# Side-chain swaps in a minibinder against ribosomal protein eL22

A tryptophan on a loop is the most distinctive residue of this site on eL22, a protein of the large ribosomal subunit in animals. Its broad ring shares the surface with nonpolar side chains, asparagines and aspartates.

Target sequence: MAPVKSKKASKKKSTLTFNIDCTHPVEDGIMKVDDLKNFLLSKIKVNNKLNNLDQITLEAAKNKISLVSEKPFSKRYLKYLTKKYLKKNNLRDWLRVVASSHTDYELRYFQINNDDDEENDDNE

Starting minibinder, 75 residues long: SIKALIKKARRTIRILRRMIKQYFKLEKEVEEGDGDSEEGKEKKQKMEQIEEFIDTFLEKLEKLIKEIFKLMAAQ

Predicted complex (target, then binder):
Amino acid sequence: MAPVKSKKASKKKSTLTFNIDCTHPVEDGIMKVDDLKNFLLSKIKVNNKLNNLDQITLEAAKNKISLVSEKPFSKRYLKYLTKKYLKKNNLRDWLRVVASSHTDYELRYFQINNDDDEENDDNE
Amino acid sequence: SIKALIKKARRTIRILRRMIKQYFKLEKEVEEGDGDSEEGKEKKQKMEQIEEFIDTFLEKLEKLIKEIFKLMAAQ
């Protein structure tokens, strides 16, 4: 039995940037990007009152939320808060939070589990 | 292209079907439950929101259909 495992300890802080692309629901008029921004600001402050509030920046521009953190911040925590927002605003039936890259999320309409919605092979 | 517009229209119709189905599901739940409770009032508010969404997507579908017919007539 030959376990292969490397351990690496990092002592340096790094600036983290995460984005949430809300273009689809905002252009369709079922959501406002500033409403999500205000929700995130209120929830992050409550949960991290003493830790990260001065070192987290949220900006809303062009239907996209950008979060910049100078402290470790979980992308998964951002997903969790975004899902809570969708549930509170009755949008979970229509929208899902999908990872579009290692740093980004996108709000997409719920995948209707009918045939052919994801399948597009007509390029011959 | 016409093919791309048809695909967008079909997607819009699928979303509309789900919204309409959810609307009537909520309506039935309100009728079968206590519509004056907090839960019943919340379901009524969701129904109003869905009506607005349906109107929005119906307008999108109408525009897509008109564009498709315009392109077909130009051929």

Every structure and change in binding described here is computed, and none has been measured.

In the starting model, that tryptophan, Trp94, meets Arg18, Met19 and Gln22 from the binder's first helix, and Ile50 and Phe53 from its second. Along the second helix, Lys46 and Gln49 reach the target's Asn90 and Asn89 respectively, while Phe57 and Lys60 meet its Asp28. Each trial alters the best design so far and is compared with it.

## Trial 1: Gln22 to Thr

Q: Is the Gln22 to Thr variant predicted to bind less well than the starting design?

A: No, comparable binding is predicted, and the swap is not kept. Gln22, in the first helix, rests against the target's Trp94, whereas the shorter threonine only grazes Trp94 and Asp93. Elsewhere, binder Gln49 gains a hydrogen bond to target Asn90, which may offset the looser packing.

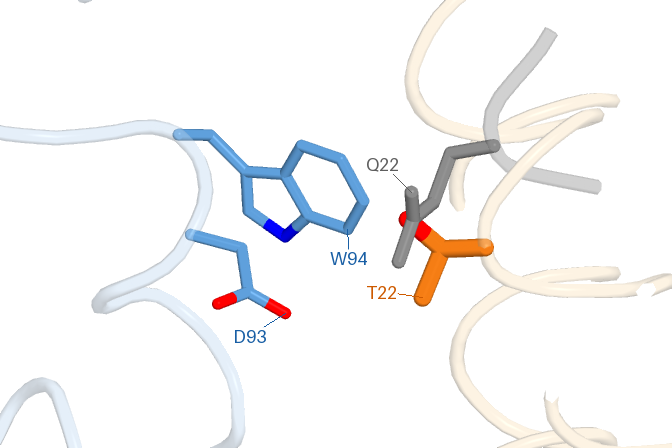
Gln22 to Thr beside target Asp93 and Trp94, with the old side chain in gray, the new one in orange and the target's residues in blue. The close-ups each come from a single predicted structure, whose polar contacts are dashed; the discussion ignores those that don't recur across predictions.

## Trial 2: Phe57 to Lys

Q: Does Phe57 to Lys make the modelled association less stable?

A: Yes, it is predicted to be less stable, so Phe57 stays. This second-helix ring lies against the target's Asp28 and Tyr109. Lysine could in principle pair with the aspartate, but the variant cannot be placed reliably on the target. A flexible, charged chain is probably a poor substitute for a flat, nonpolar surface.

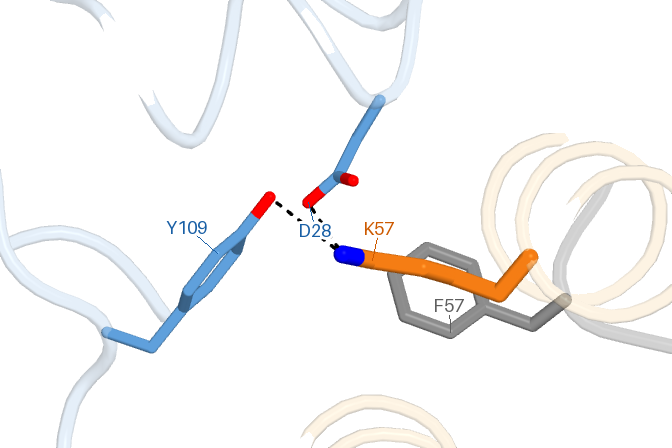
Phe57 to Lys, with target Asp28 and Tyr109.

## Trial 3: Lys7 to Arg, Arg18 to Met, Ile50 to Val and Phe53 to Tyr

Q: Taken together, are Lys7 to Arg, Arg18 to Met, Ile50 to Val and Phe53 to Tyr predicted to be affinity-enhancing, affinity-reducing or affinity-neutral?

A: Affinity-enhancing, by prediction, and all four are carried forward. In the first helix, position 7 makes no lasting contact before or after. Met18 keeps the arginine's contact with target Trp94 and trades Phe110 for Ile112. In the second helix, Val50 touches target Asn90, where isoleucine touches Trp94.

Tyr53 retains the phenylalanine's contacts with target Ile30, Leu91 and Trp94, adds Asn90, and forms a hydrogen bond to the backbone of Asn89. Binder Gln49 gives up its own bond to that backbone, instead resting on Asn89 and bonding to Asn90. The new hydroxyl is a plausible contributor, but this trial cannot divide the credit.

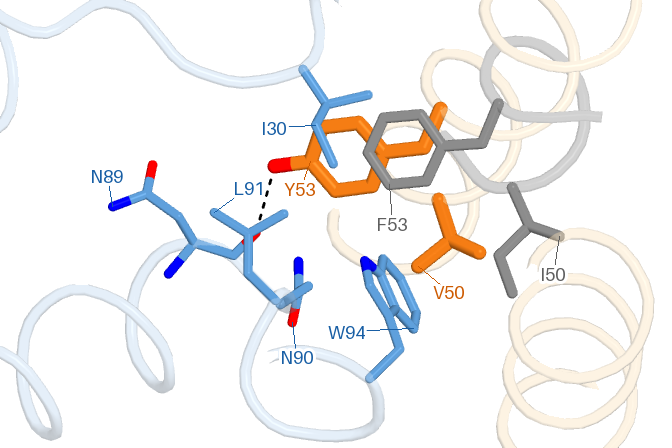
Phe53 to Tyr and Ile50 to Val, with target Ile30, Asn89, Asn90, Leu91 and Trp94.

## Trial 4: Tyr53 to His

Q: Would one expect Tyr53 to His to weaken binding relative to the best design so far?

A: Yes, weaker binding is expected, and tyrosine remains. Tyr53 fits among the target's Ile30, Asn90, Leu91 and Trp94 while reaching the Asn89 backbone. The histidine variant has no dependable bound structure. Its smaller, more polar ring presumably fills this largely nonpolar space less well.

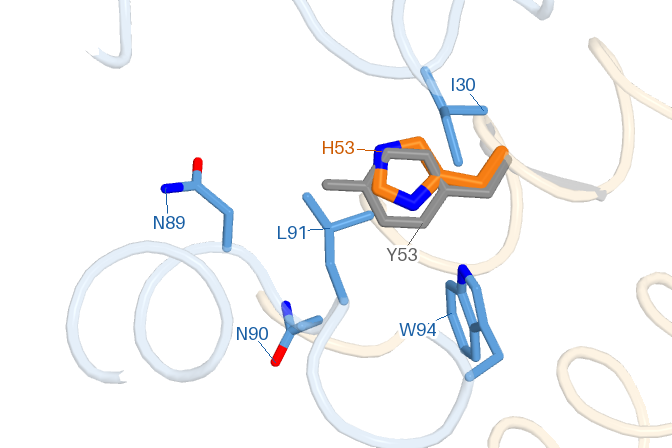
Tyr53 to His, overlaid on the earlier design's pose, with target Ile30, Asn89, Leu91 and Trp94.

## Trial 5: Phe57 to Arg

Q: Is the complex predicted to lose stability with Phe57 to Arg?

A: Yes, a large loss is predicted, and the swap is dropped. Phe57 now touches target Ile30 as well as Asp28 and Tyr109, while with arginine the binder's placement is uncertain. Together with the lysine result, this suggests that a nearby aspartate is not enough to make a positive charge worth the loss of the ring.

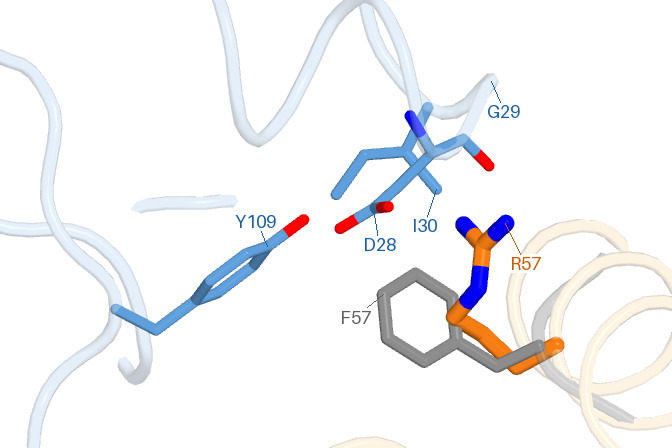
Phe57 to Arg, superimposed on the earlier design's pose, with target Asp28, Gly29, Ile30 and Tyr109.

## Trial 6: Val50 to Gln

Q: Which category fits Val50 to Gln: enhancing, reducing or neutral for predicted affinity?

A: It reduces predicted affinity, so Val50 is retained. Valine sits against target Asn90. The longer glutamine meets Trp94 instead, and binder Gln22 loses its own contact with that ring. A polar amide may suit this spot less well than a compact hydrocarbon, and it may also crowd Gln22.

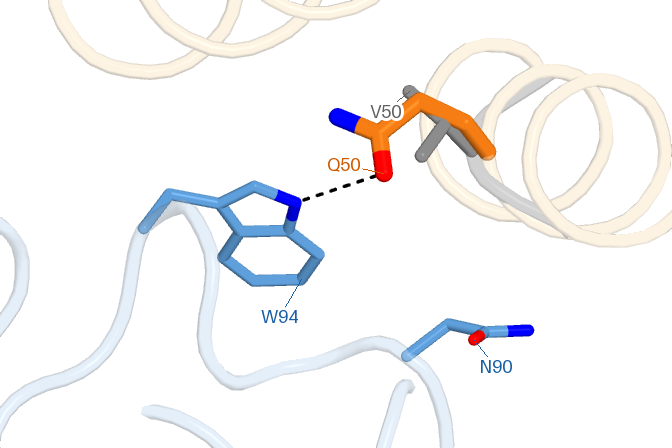
Val50 to Gln near target Asn90 and Trp94, with the old binder overlaid on the new pose.

## Trial 7: Gln49 to Phe

Q: Is poorer binding to be expected from the Gln49 to Phe variant?

A: Yes, far weaker binding is predicted, and Gln49 stays. From the second helix, this glutamine leans on target Asn89 and hydrogen-bonds to Asn90. No trustworthy arrangement emerges with phenylalanine. Its ring cannot supply that bond and may be too bulky for this polar edge of the site.

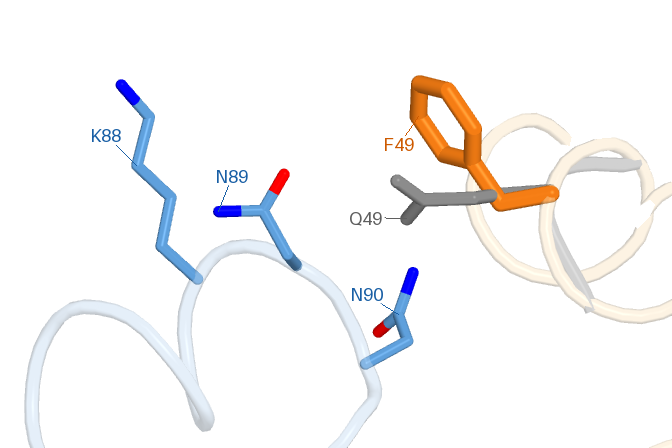
Gln49 to Phe, placed on the earlier design's pose, with target Lys88, Asn89 and Asn90.

## Trial 8: Tyr53 to Glu

Q: Does Tyr53 to Glu destabilise the computed complex?

A: Yes, the computed association becomes much less stable, and the swap is discarded. The variant's position on the target is unresolved. Glutamate removes the ring that lies against target Ile30, Leu91 and Trp94, and burying a charge among those residues would probably be costly, since it must shed water.

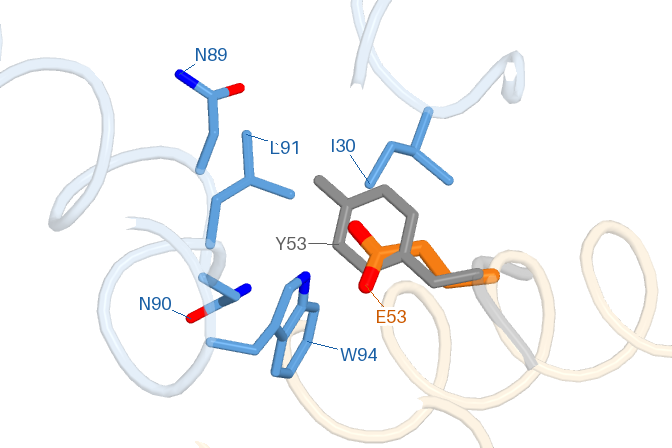
Tyr53 to Glu, overlaid on the earlier design's pose, with target Ile30, Asn89, Leu91 and Trp94.

## Trial 9: Gln22 to Thr

Q: On the best design so far, is Gln22 to Thr predicted to enhance affinity, reduce it or leave it unchanged?

A: It is predicted to enhance affinity, and Thr22 is carried forward. Gln22 by now hydrogen-bonds to target Asp93 and lies against both Asp93 and Trp94. Threonine keeps the bond and the Trp94 contact, while binder Val50 shifts from target Asn90 onto Trp94.

The same swap makes little difference in trial 1, before the swaps of trial 3 are in place. Perhaps the smaller residue now lets the helices close more snugly around the tryptophan. A swap's value can depend on the rest of the binder.

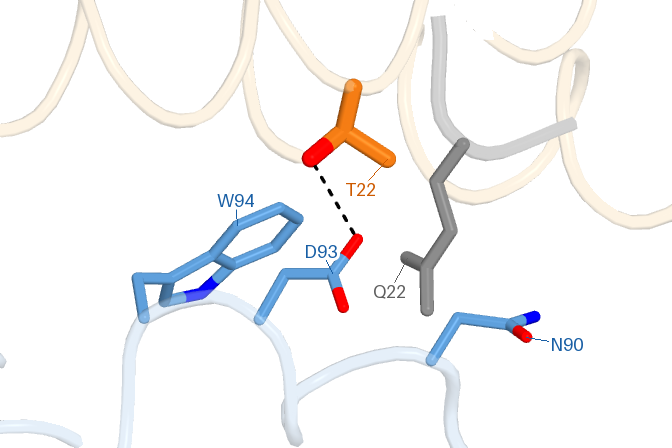
Gln22 to Thr, with target Asn90, Asp93 and Trp94.

## Trial 10: Phe57 to Glu

Q: Would the Phe57 to Glu variant be expected to bind less well than the best design so far?

A: Yes, it is expected to bind more weakly, so Phe57 remains. The ring contacts target Asp28 and Ile30. Glutamate loses Ile30 and brings its negative charge close to that of Asp28. Binder Thr22 switches its hydrogen bond from target Asp93 to Trp94. New links from binder Arg11 to target His24 and from binder Lys46 to target Asp93 evidently do not compensate. Repulsion may contribute, but charges of both signs fare poorly here, making lost nonpolar packing the likelier common cause.

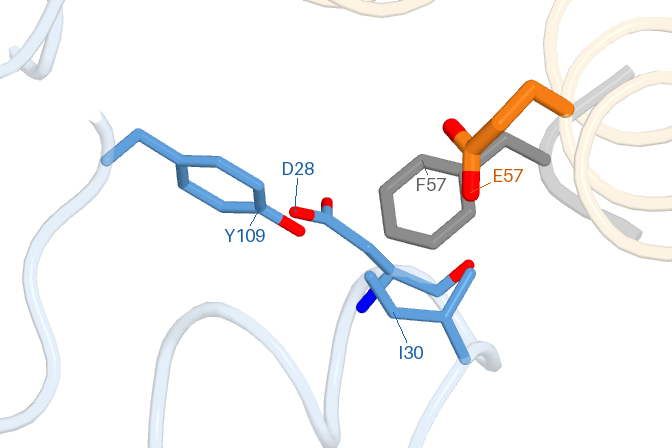
Phe57 to Glu, with target Asp28, Ile30 and Tyr109.

## Trial 11: Tyr53 to Phe

Q: Does Tyr53 to Phe make the predicted association less stable?

A: Yes, predicted stability falls, and tyrosine is kept. Phenylalanine still touches target Ile30, Asn90, Leu91 and Trp94, but cannot hydrogen-bond to the Asn89 backbone. Binder Gln49 also loses its hold on Asn89 and Asn90. Because only the hydroxyl is removed, this trial isolates its value. It seems both to anchor the ring and to help position Gln49.

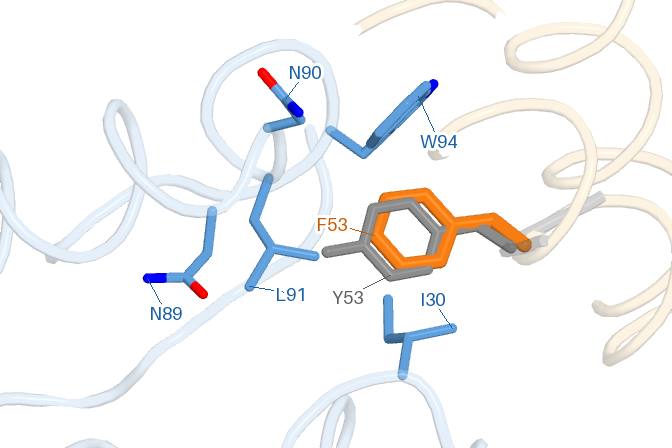
Tyr53 to Phe, with target Ile30, Asn89, Asn90, Leu91 and Trp94.

## Trial 12: Arg14 to Gln

Q: How is Arg14 to Gln categorised in the prediction: affinity-enhancing, affinity-reducing or affinity-neutral?

A: Affinity-neutral in the prediction, so Arg14 stays. This first-helix arginine forms a salt bridge with target Asp116, whereas glutamine merely brushes Asp115. Binder Arg11 loses a salt bridge to target Asp28, and binder Met19 leaves target Ile30. Meanwhile, binder Thr56 and Phe57 gain contact with target Ile30 and Tyr109 respectively. These changes may cancel, or the salt bridges may be worth little.

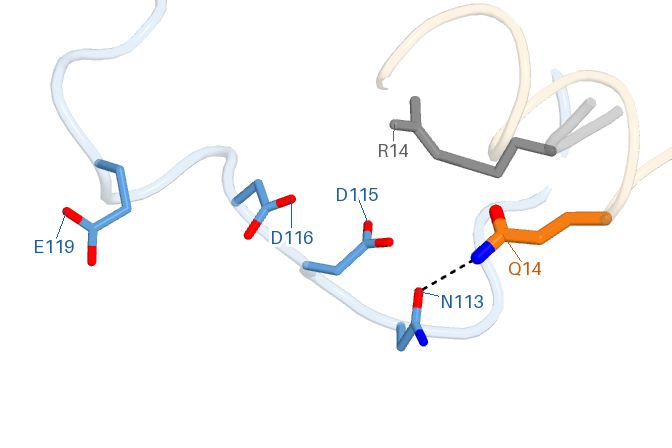
Arg14 to Gln, with target Asn113, Asp115, Asp116 and Glu119.

## Trial 13: Lys60 to Leu

Q: Is weaker binding predicted after Lys60 to Leu?

A: No, better binding is predicted, and Leu60 joins the best design so far. Lys60, in the second helix, lies against target Asp28 and forms a salt bridge with it. Leucine keeps the contact without the charge, and binder Lys8 takes up a bridge to Asp28. Binder Ile15 and Met18 also gain contact with target Trp94 and Ile112 respectively. Leucine favors helices and may provide a firmer packing surface while another residue supplies the charge.

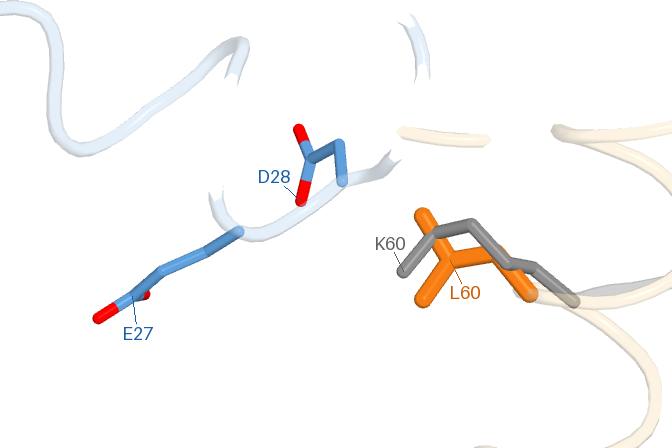
Lys60 to Leu, with target Glu27 and Asp28.

## Trial 14: Lys41 to Leu

Q: Is the modelled complex less stable with Lys41 to Leu?

A: No, modelled stability is about the same, and the swap is not adopted. Position 41 belongs to the second helix, but neither side chain makes sustained contact with the target, which probably explains the indifference.

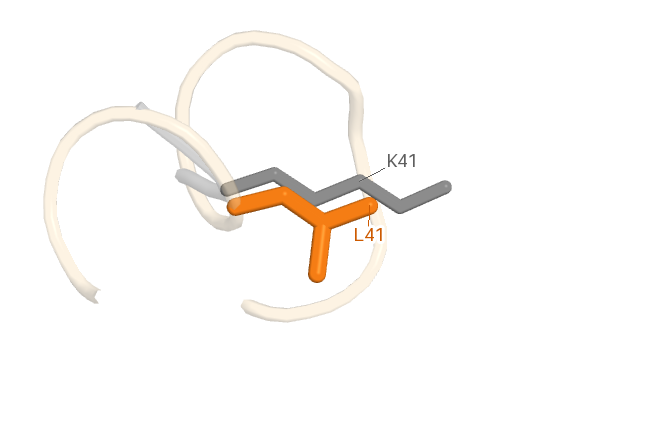
Lys41 to Leu, with the old binder overlaid on the new pose and no target residue near enough to draw.

## Trial 15: Ile6 to Met, Lys46 to Ile, Tyr53 to Phe and Leu60 to Tyr

Q: As a group, do Ile6 to Met, Lys46 to Ile, Tyr53 to Phe and Leu60 to Tyr raise, lower or preserve predicted affinity?

A: They lower predicted affinity greatly, and none is kept. Beforehand, Ile6 in the first helix has no persistent target contact, Lys46 touches target Asn90, Tyr53 bonds to the backbone of target Asn89, and Leu60 rests on target Asp28. The variant yields no reliable complex for comparison. Losing the Tyr53 hydroxyl probably contributes, given trial 11, but the shares of the other swaps are unknown.

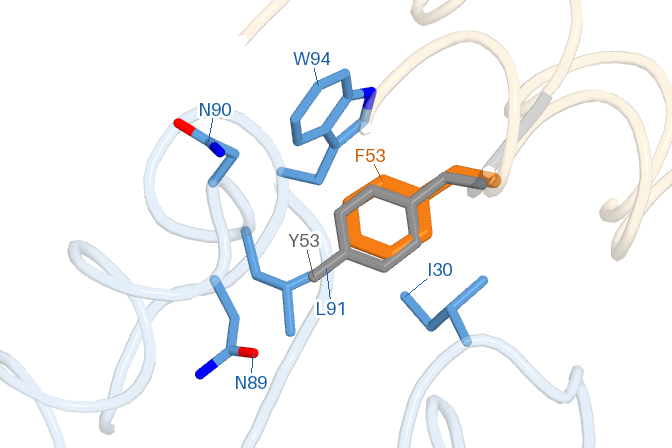
Tyr53 to Phe from this group of swaps, with target Ile30, Asn89, Asn90, Leu91 and Trp94.

## Trial 16: Lys46 to Gln

Q: Is the Lys46 to Gln variant expected to bind less well than the best design so far?

A: No, better binding is expected, and Gln46 is carried forward. Both side chains reach from the second helix to target Asn90. With glutamine, binder Gln49 adds a hydrogen bond to target Asn89, and binder Val50 regains contact with Asn90. A neutral amide may let this stretch of helix settle closer to the asparagines.

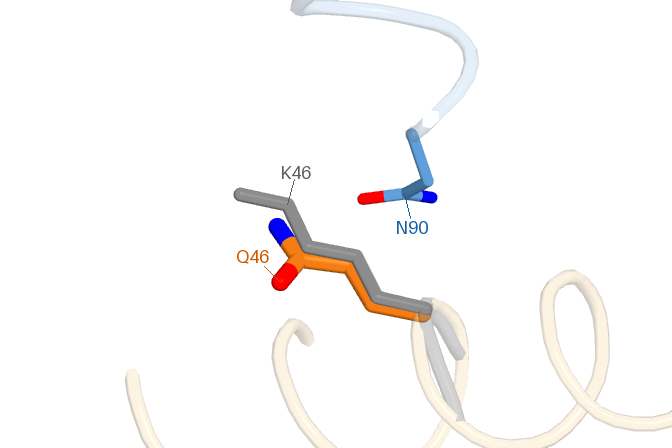
Lys46 to Gln beside target Asn90, with the old binder overlaid on the new pose.

## Trial 17: Gly35 to Pro

Q: Does Gly35 to Pro lower the computed stability of the association?

A: No, computed stability is about the same, and Gly35 remains. The residue lies in the loop between the binder's helices and has no regular contact with the target in either form. Proline restricts the backbone, but any stiffening seems to matter little to the interface.

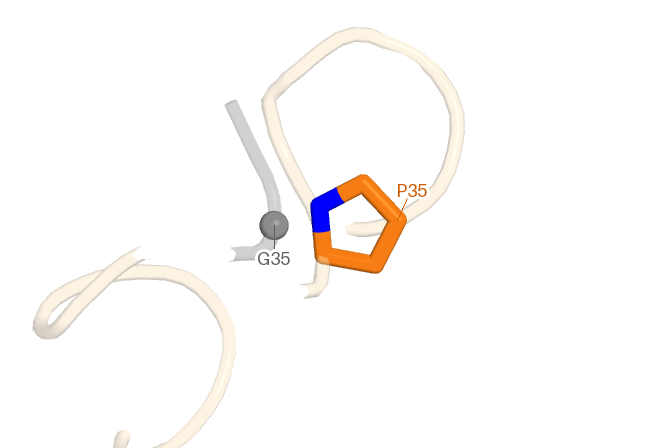
Gly35 to Pro, with no target residue close enough to show.

## The resulting design

The best design overall comes from trial 16 and is predicted to bind far better than the start, with a confidently modelled interface. It carries Lys7 to Arg, Arg18 to Met, Gln22 to Thr, Lys46 to Gln, Ile50 to Val, Phe53 to Tyr and Lys60 to Leu.

Final sequence: SIKALIRKARRTIRILRMMIKTYFKLEKEVEEGDGDSEEGKEKKQQMEQVEEYIDTFLELLEKLIKEIFKLMAAQ

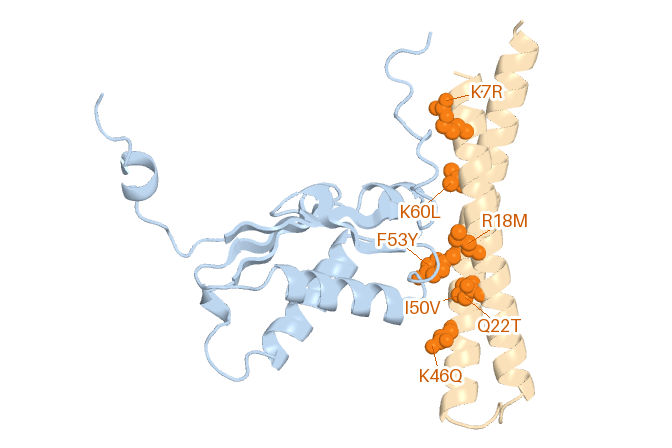
The whole final complex, with the target in pale blue, the binder in pale orange and the side chains that differ from the start as orange spheres.

## What this target wants from a binder

The predictions favor a largely nonpolar surround for target Trp94, supplied by binder Ile15, Met18, Met19, Thr22, Val50 and Tyr53, with Thr22 also bonding to target Asp93. Position 53 does best with tyrosine, whose ring meets target Ile30 and Leu91 while its hydroxyl reaches the Asn89 backbone.

Beside target Asn89 and Asn90, the predictions favor neutral amides at binder positions 46 and 49. Near target Asp28, they favor nonpolar packing from Leu60 and from Phe57, whose ring also meets target Ile30 and Tyr109.

They disfavor a charge of either sign at binder position 57, histidine, glutamate or phenylalanine at 53, glutamine at 50 and phenylalanine at 49. The swaps tried away from the interface, at 35 and 41, leave predicted binding about the same, as does giving up the salt bridge at 14.